# Sequence changes in a two-helix minibinder against an ABC transporter ATP-binding protein

The target is an ABC transporter ATP-binding protein from *Rathayibacter toxicus*; the sequence shown may be one domain of it.

Target sequence: MTTPVSFNNFSKSYGGDAVVSDVSFSVASGSIVGLLGPNGAGKSTTLRGLVGVLHPSSGTATVFGTAFTNLANPARKVGVHMDGLGFETGITARRHLEIYRLAAGMPRARVDEVLEQVDLAAHASKRVKKLSTGMRQRLGLATALIGDPELLVLDEPANGLDPSGIRWLRGFLRSFAARGGTVLISSHQLAELEQTIDEVVVLRRRVLYSGPLATLTSGGASSLEEGYFDLIDAAEGGALRG

Starting binder, 69 residues: MKKESEKSLEKFLEMIEIQMKSWIKHNKDKDYLKEILDALEKELKKVDEEDKGPFNSDVFKDLRELIEK

All structures and outcomes described here were computed by a prediction model, and none has been checked by experiment.

## Trial 1: Lys11Gln/Phe12Ile/Leu40Lys/Lys46Arg

Lys11Gln, Phe12Ile and Leu40Lys were made together with Lys46Arg, and the result ranked far worse than the starting design, which remained the working design. In the starting model, binder Phe12 on helix 1 lay against target Gly86, His96, Ile99 and Tyr100, while Leu40 on helix 2 covered target Ile99 and Leu102. Lys11 sat near target Arg48, a like charge, and Lys46 rested on target Arg95. The changed binder was not placed reliably, so its new contacts cannot be read. One likely contributor was Leu40Lys, which put a charge where a greasy side chain had met Ile99 and Leu102, but the four changes were not separated.

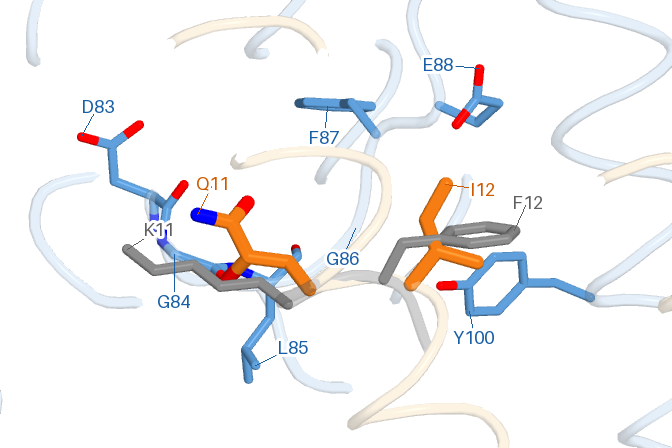
Close-up of Phe12Ile and Lys11Gln, with the old side chains in gray, the new ones in orange and target residues including Gly84, Leu85, Gly86 and Tyr100 in blue. Only one of the repeated predictions is pictured each time, with dashes for its possible hydrogen bonds; the description keeps to bonds found in a majority of the models.

## Trial 2: Lys11Glu/Phe12Met/His26Asn/Glu43Lys

This set of Lys11Glu, Phe12Met, His26Asn and Glu43Lys ranked worse than the working design and was not kept. On helix 2, Glu43 had formed a salt bridge with target Arg95; Lys43 lost it and leaned on target Ile99 and Leu102 instead. Lys46 also came away from Arg95. On helix 1, Met12 kept Ile99 and Tyr100 but not Gly86 or His96, and Glu11 made only faint contact with the target. Asn26 still hydrogen-bonded through its side chain to the target backbone, at Asn70 and Leu71. Replacing an acid with a base beside Arg95 probably hurt, although the other changes may have contributed.

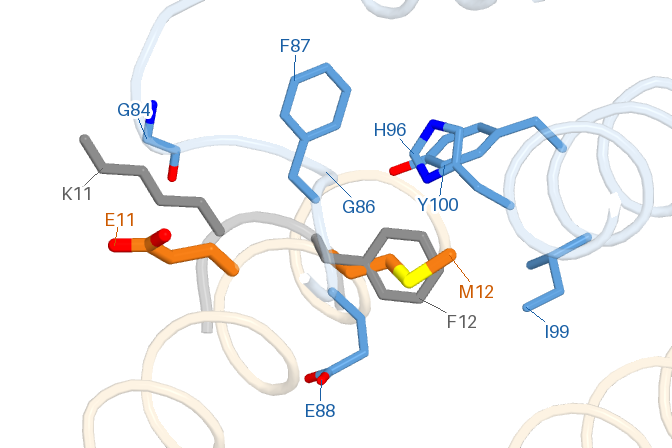
Close-up of Phe12Met and Lys11Glu, with target residues Gly84, Gly86, Phe87, Glu88, His96, Ile99 and Tyr100.

## Trial 3: Asp51Leu

Asp51Leu, a single change near the end of helix 2, ranked better than the starting design and became the working design. Asp51 had no steady contact with the target, whereas Leu51 lay against target Glu88 and Gly90. Nearby, binder Val47 moved from Glu88 to Arg95. The gain probably came from exchanging an idle acid, close to the acidic Glu88, for a nonpolar side chain that could cover part of the target surface.

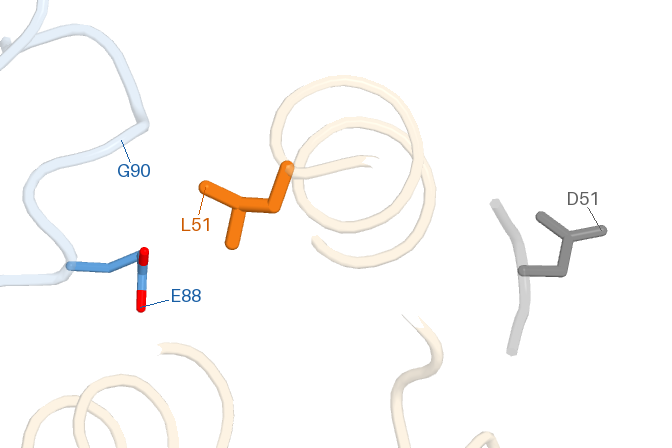
Close-up of Asp51Leu beside target Glu88 and Gly90, with the old binder laid onto the new pose.

## Trial 4: Met15Gly/Gln19Trp/His26Lys/Leu40Val

Met15Gly, Gln19Trp, His26Lys and Leu40Val, tried together, were predicted to diminish binding greatly, so the working design stayed as it was. Met15, on helix 1, had filled a space beside target Val51, Phe68 and Leu85; Gly15 left little more than a graze on Leu85 and Tyr100. Trp19 reached target Ala75, Tyr100, Ala104 and Ile146. Lys26 lost the hydrogen bonds that His26 had made to Asn70, and the shorter Val40 no longer touched Ile99. Removing the whole side chain at position 15 is a plausible cause, but the loss belongs to the set.

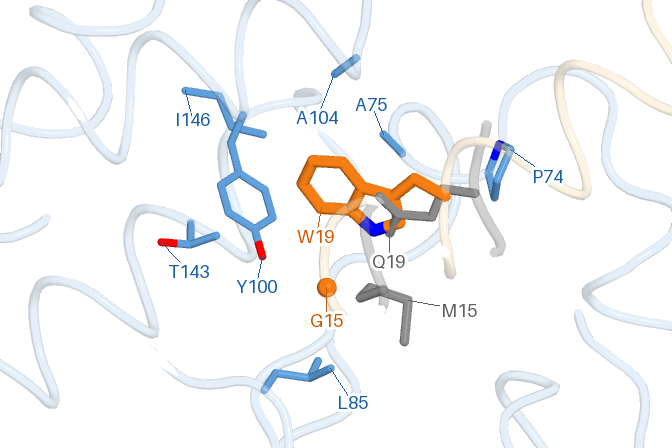
Close-up of Gln19Trp and Met15Gly, with target residues including Pro74, Ala75, Leu85, Tyr100, Ala104 and Ile146.

## Trial 5: Leu9Glu/Ile18Val/Tyr32Ser/Ile36Leu

With Leu9Glu, Ile18Val, Tyr32Ser and Ile36Leu in place, the binder ranked worse and was set aside. Position 9, on helix 1, faced target Glu88: the backbone of Leu9 had hydrogen-bonded to it, and Glu9 brought a second negative charge close by. Val18 kept target Phe68 but exchanged Val53 for Gly52. On helix 2, Ser32 lost a slight contact with Gly105, while Leu36 met Leu102 more fully than Ile36 had. Repulsion between Glu9 and Glu88 is the simplest partial explanation, though it was not tested alone.

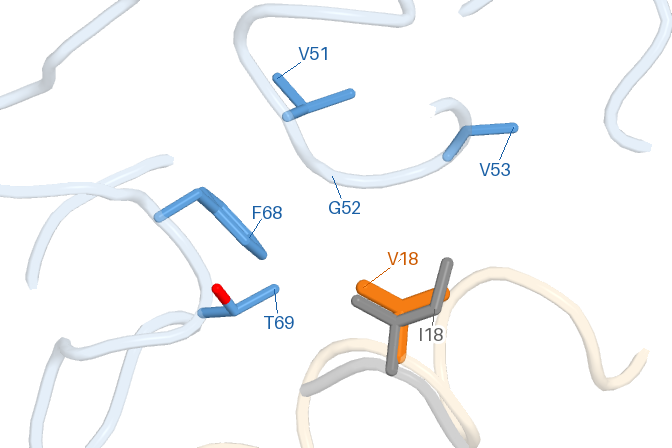
Close-up of Ile18Val, with target residues Val51, Gly52, Val53, Phe68 and Thr69.

## Trial 6: Phe12Met

Phe12Met alone left predicted binding about the same, and Phe12 was retained. The aromatic ring had touched target Phe87, Glu88, His96, Ile99 and Tyr100, and the residue's backbone had hydrogen-bonded to Tyr100. Met12 held on to His96, Ile99 and Tyr100 but lost the remaining contacts. Met is also large and nonpolar, which may be why the substitution cost so little here.

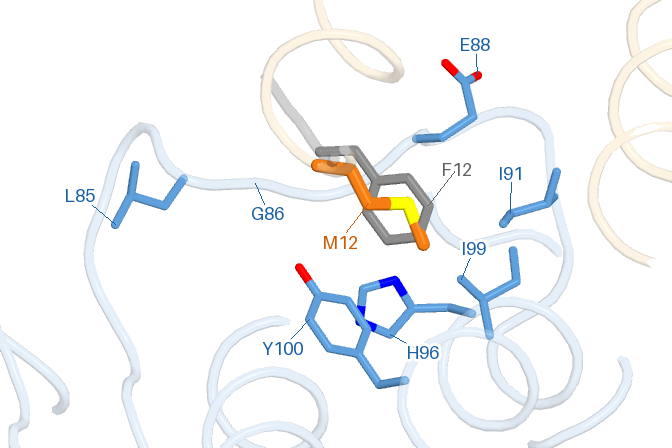
Close-up of Phe12Met, with target residues Leu85, Gly86, Glu88, Ile91, His96, Ile99 and Tyr100.

## Trial 7: Ser8Glu/Met15Trp/Trp23Met/His26Asn

All four changes, Ser8Glu, Met15Trp, Trp23Met and His26Asn, fell on helix 1. Together they ranked better than the working design and were carried forward. Trp15 kept target Val51, Phe68 and Leu85 and added Val53, Val80 and Tyr100. Met23 gave up Ala103, Ala104 and Gly105, keeping only Asn73. The side chain of Asn26 hydrogen-bonded to the backbone of Thr69 and Leu71, and that of Glu8 to the backbone of Phe87. The broad aromatic surface of Trp15 probably helped in this mostly nonpolar setting, but no variant isolated it.

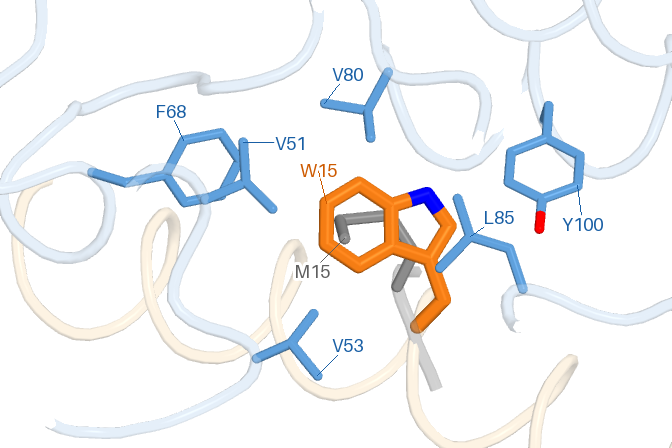
Close-up of Met15Trp, with target residues Val51, Val53, Phe68, Val80, Leu85 and Tyr100.

## Trial 8: Leu9Tyr

Leu9Tyr gave a predicted ranking level with that of the working design, which was left unchanged. Leu9 had only skimmed target Phe87 and Glu88, while Tyr9 made firmer contact with Glu88. The extra contact brought no visible benefit, and the model does not show why.

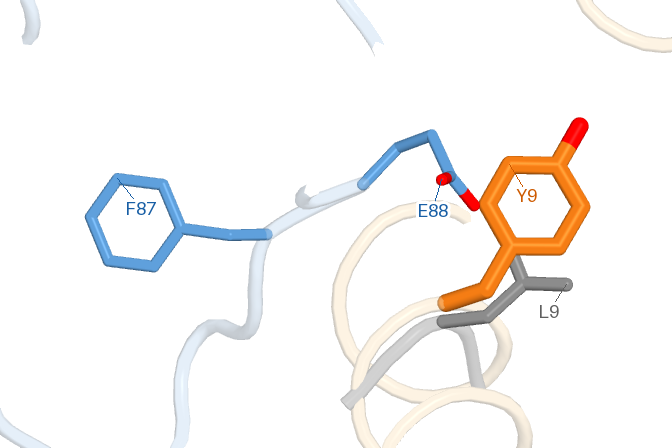
Close-up of Leu9Tyr beside target Phe87 and Glu88.

## Trial 9: Glu8Arg/Phe12Met/Ile18Leu/Pro54Val

Combining Glu8Arg, Phe12Met, Ile18Leu and Pro54Val made no clear difference to predicted binding, and none was kept. Arg8 formed a salt bridge with target Glu88 and a hydrogen bond to Thr89, replacing the bond from Glu8 to the Phe87 backbone. Met12 lost Phe87 and His96, and Leu18 moved from Val53 to Gly52, Phe68 and Thr69. Elsewhere, Lys11 left Gly84 and Glu43 left Arg95. The new charge pairing at Arg8 may have been offset by these losses.

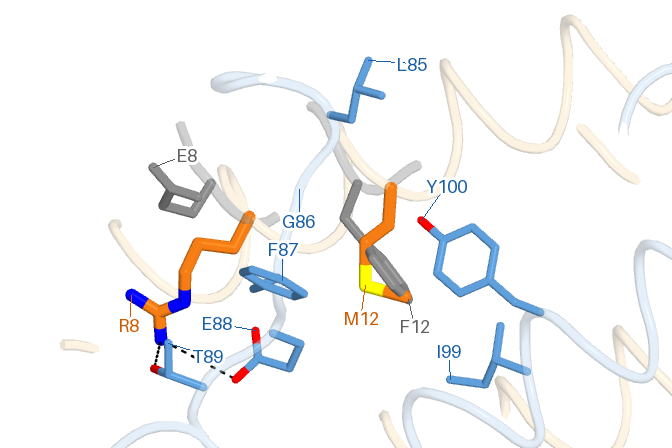
Close-up of Phe12Met and Glu8Arg, with target residues Leu85, Gly86, Phe87, Glu88, Thr89, Ile99 and Tyr100.

## Trial 10: Gln19Asn/Met23Leu/Lys46Arg/Phe55Ile

Gln19Asn, Met23Leu, Lys46Arg and Phe55Ile together ranked far worse, so the working design stood. The direct contacts hardly moved: Asn19 still brushed target Pro74 and Ala75, Leu23 still met Asn73, Arg46 still grazed Arg95, and position 55, in a loop, had no steady contact before or after. Phe12 lost Phe87, and both Ile36 and Leu40 lost Ala103. These shifts do not account for so large a drop.

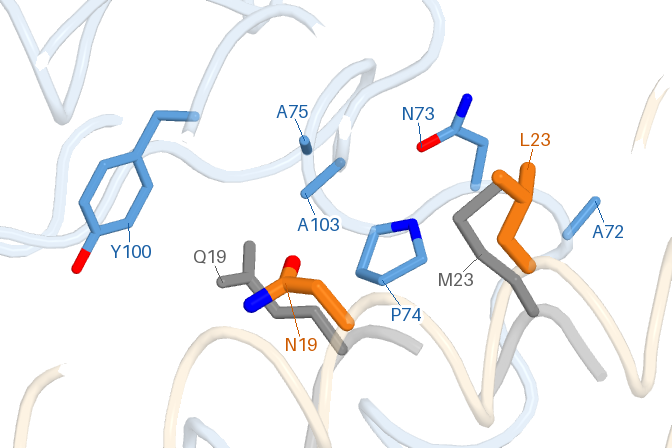
Close-up of Met23Leu and Gln19Asn, with target residues Ala72, Asn73, Pro74, Ala75, Tyr100 and Ala103.

## Trial 11: Leu40Tyr

The lone change Leu40Tyr, on helix 2, ranked worse and was dropped. Tyr40 touched the same target residues as Leu40 had, Ile99 and Ala103, but Lys11 lost Gly84 and Glu43 lost Arg95. A bulkier side chain with a polar hydroxyl may have suited this nonpolar spot less well than Leu.

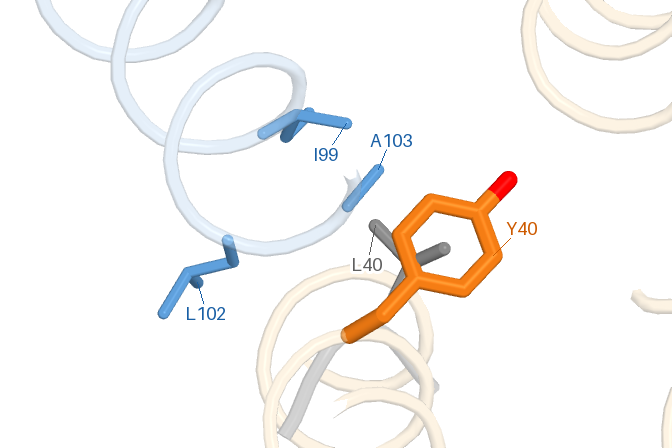
Close-up of Leu40Tyr, with target residues Ile99, Leu102 and Ala103.

## Trial 12: Lys11Gln/Ile16Leu

Lys11Gln and Ile16Leu, both on helix 1, were together predicted to improve binding, and the pair entered the working design. Gln11 stayed on target Gly84 and Leu85, as Lys11 had. Leu16 touched Ile99, Tyr100 and Ala103 only lightly, where Ile16 had rested on Tyr100. Nearby, Glu8 gained a salt bridge with target Arg136, and the backbones of Glu8 and Leu9 hydrogen-bonded to that of Phe87. That salt bridge may have contributed, but the shares of the two changes are unknown.

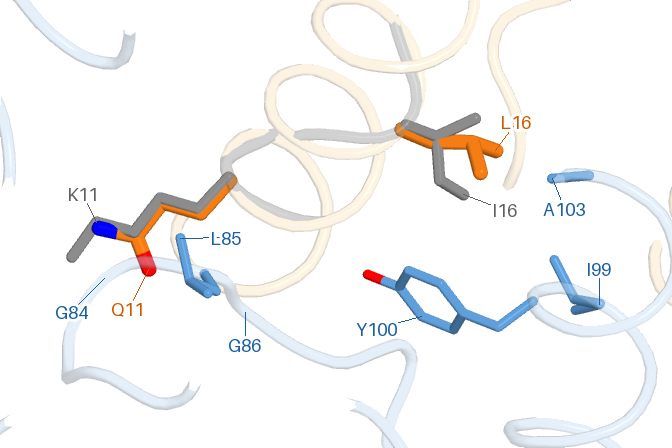
Close-up of Lys11Gln and Ile16Leu, with target residues Gly84, Leu85, Gly86, Ile99, Tyr100 and Ala103.

## Trial 13: Ser22Ala/Leu44Ile

Predicted binding was essentially unchanged by Ser22Ala and Leu44Ile, and neither was adopted. The side chain of Ser22, on helix 1, had hydrogen-bonded to the backbone of target Phe68, Thr69 and Leu71. Ala22 could not do so, yet it kept its contact with Thr69 and Pro74. Ile44, on helix 2, met Ile99 less firmly than Leu44. Retained nonpolar contact may have softened the loss of the hydrogen bonds.

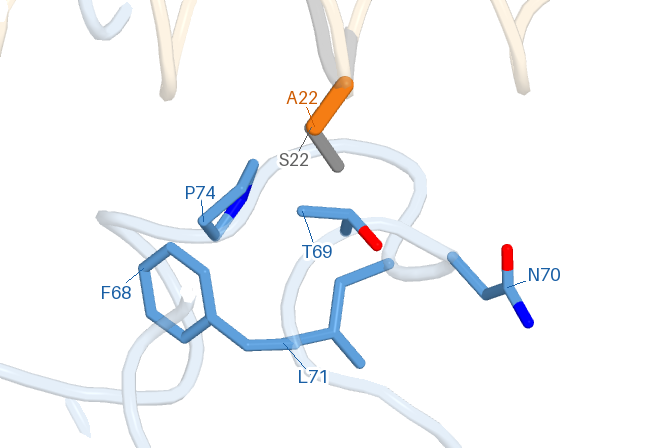
Close-up of Ser22Ala, with target residues Phe68, Thr69, Asn70, Leu71 and Pro74.

## Trial 14: Phe12Met/Ser22Ala

Pairing Phe12Met with Ser22Ala ranked worse, and the working design was kept. Met12 lost target Phe87 and His96, while Ala22 again lacked the side-chain hydrogen bonds of Ser22. Farther along helix 1, Glu8 lost its salt bridge with Arg136, and the backbone bonds of Glu8 and Leu9 to Phe87 disappeared. Losing several polar links at once may explain the decline, but which change was responsible is unclear.

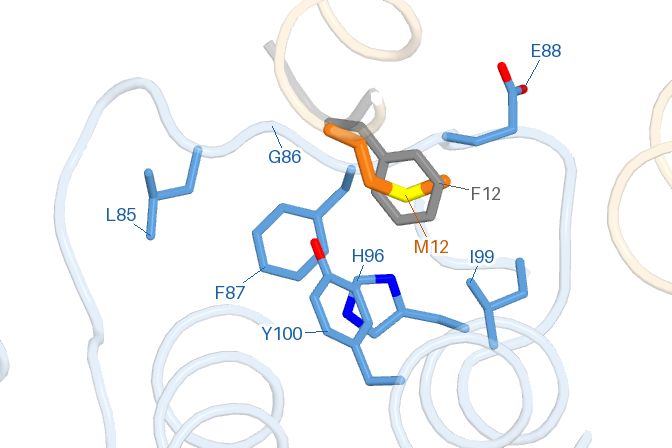
Close-up of Phe12Met, with target residues Leu85, Gly86, Phe87, Glu88, His96, Ile99 and Tyr100.

## Trial 15: Leu9Val/Gln19Asn

Leu9Val and Gln19Asn produced a ranking close to that of the working design and were not carried forward. Val9 lay against target Glu88 but lost the backbone bond to Phe87. The shorter Asn19 made only weak contact with Phe68, Pro74 and Ala75. Glu8 lost Arg136 and Glu43 moved off Arg95, though Glu43 also escaped its like-charged neighbor, Glu98. That relief may have balanced part of the loss.

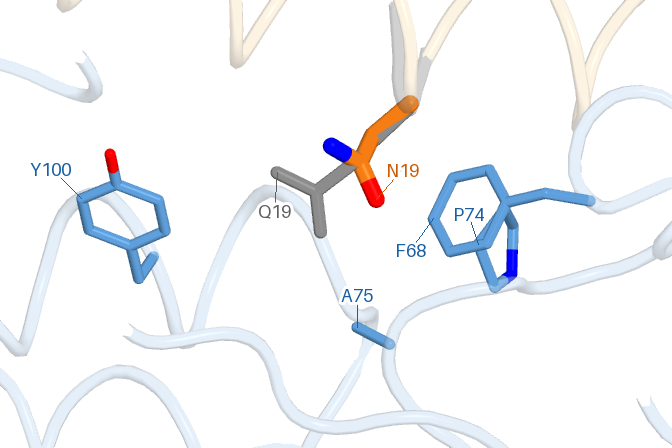
Close-up of Gln19Asn, with target residues Phe68, Pro74, Ala75 and Tyr100.

## Trial 16: Leu9Tyr/Phe12Met/Gln19Leu/Ser22Ala

Leu9Tyr, Phe12Met, Gln19Leu and Ser22Ala, all on helix 1, left the predicted ranking about where it was, so the working design did not change. Tyr9 kept the backbone bond to target Phe87 and added contact with Glu88. Met12 retained every target neighbor of Phe12, and Leu19 added Phe68 to Pro74. Ala22 lost the hydrogen bonds of Ser22. The added nonpolar contact may have compensated for them.

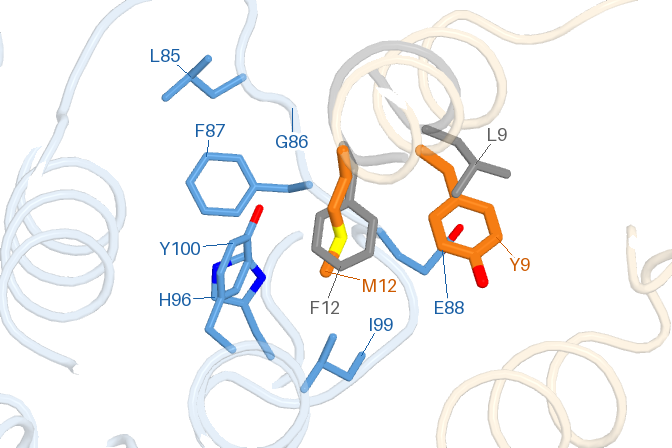
Close-up of Phe12Met and Leu9Tyr, with target residues Leu85, Gly86, Phe87, Glu88, His96, Ile99 and Tyr100.

## The final design

The best design overall was the one from trial 12, which ranked far better than the start. It carried Ser8Glu, Lys11Gln, Met15Trp, Ile16Leu, Trp23Met, His26Asn and Asp51Leu.

Final binder: MKKESEKELEQFLEWLEIQMKSMIKNNKDKDYLKEILDALEKELKKVDEELKGPFNSDVFKDLRELIEK

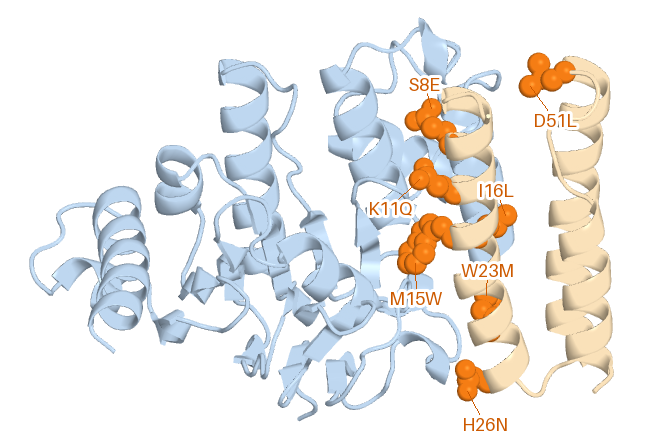
The whole final complex, with the target in pale blue, the binder in pale orange and the side chains that differ from the start shown as orange spheres.

## What this target wants from a binder

The predictions favor a binder whose first helix lays nonpolar side chains along the target and whose second helix adds a greasy contact and an acid. Position 12 calls for a large nonpolar side chain: Phe was kept, and Met matched it alone, though not in every combination. At position 15, Trp came with an improvement and Gly with a large loss, each among other changes, so filling that space looks wise but is not proven.

On helix 2, Leu40 is best left alone. Tyr was worse by itself, and Val and Lys appeared only in sets that fared far worse. Leu51 has the clearest support, since it improved the prediction as a single change. Glu43 suits target Arg95, and the set that reversed its charge ranked worse.

Polar positions allow more freedom. Asn26 can hydrogen-bond to the target backbone, but it appeared in both a better and a worse set. Ser22 does the same, yet Ala was tolerated in two of three combinations. Gln11 was part of one improvement and one large loss, so its own value remains open. Position 9 accepted Tyr, and Val in a pair, but an acid there would face target Glu88 and is best avoided. Lys46Arg occurred in two sets that ranked far worse; its role was never isolated, so keeping Lys is the cautious choice.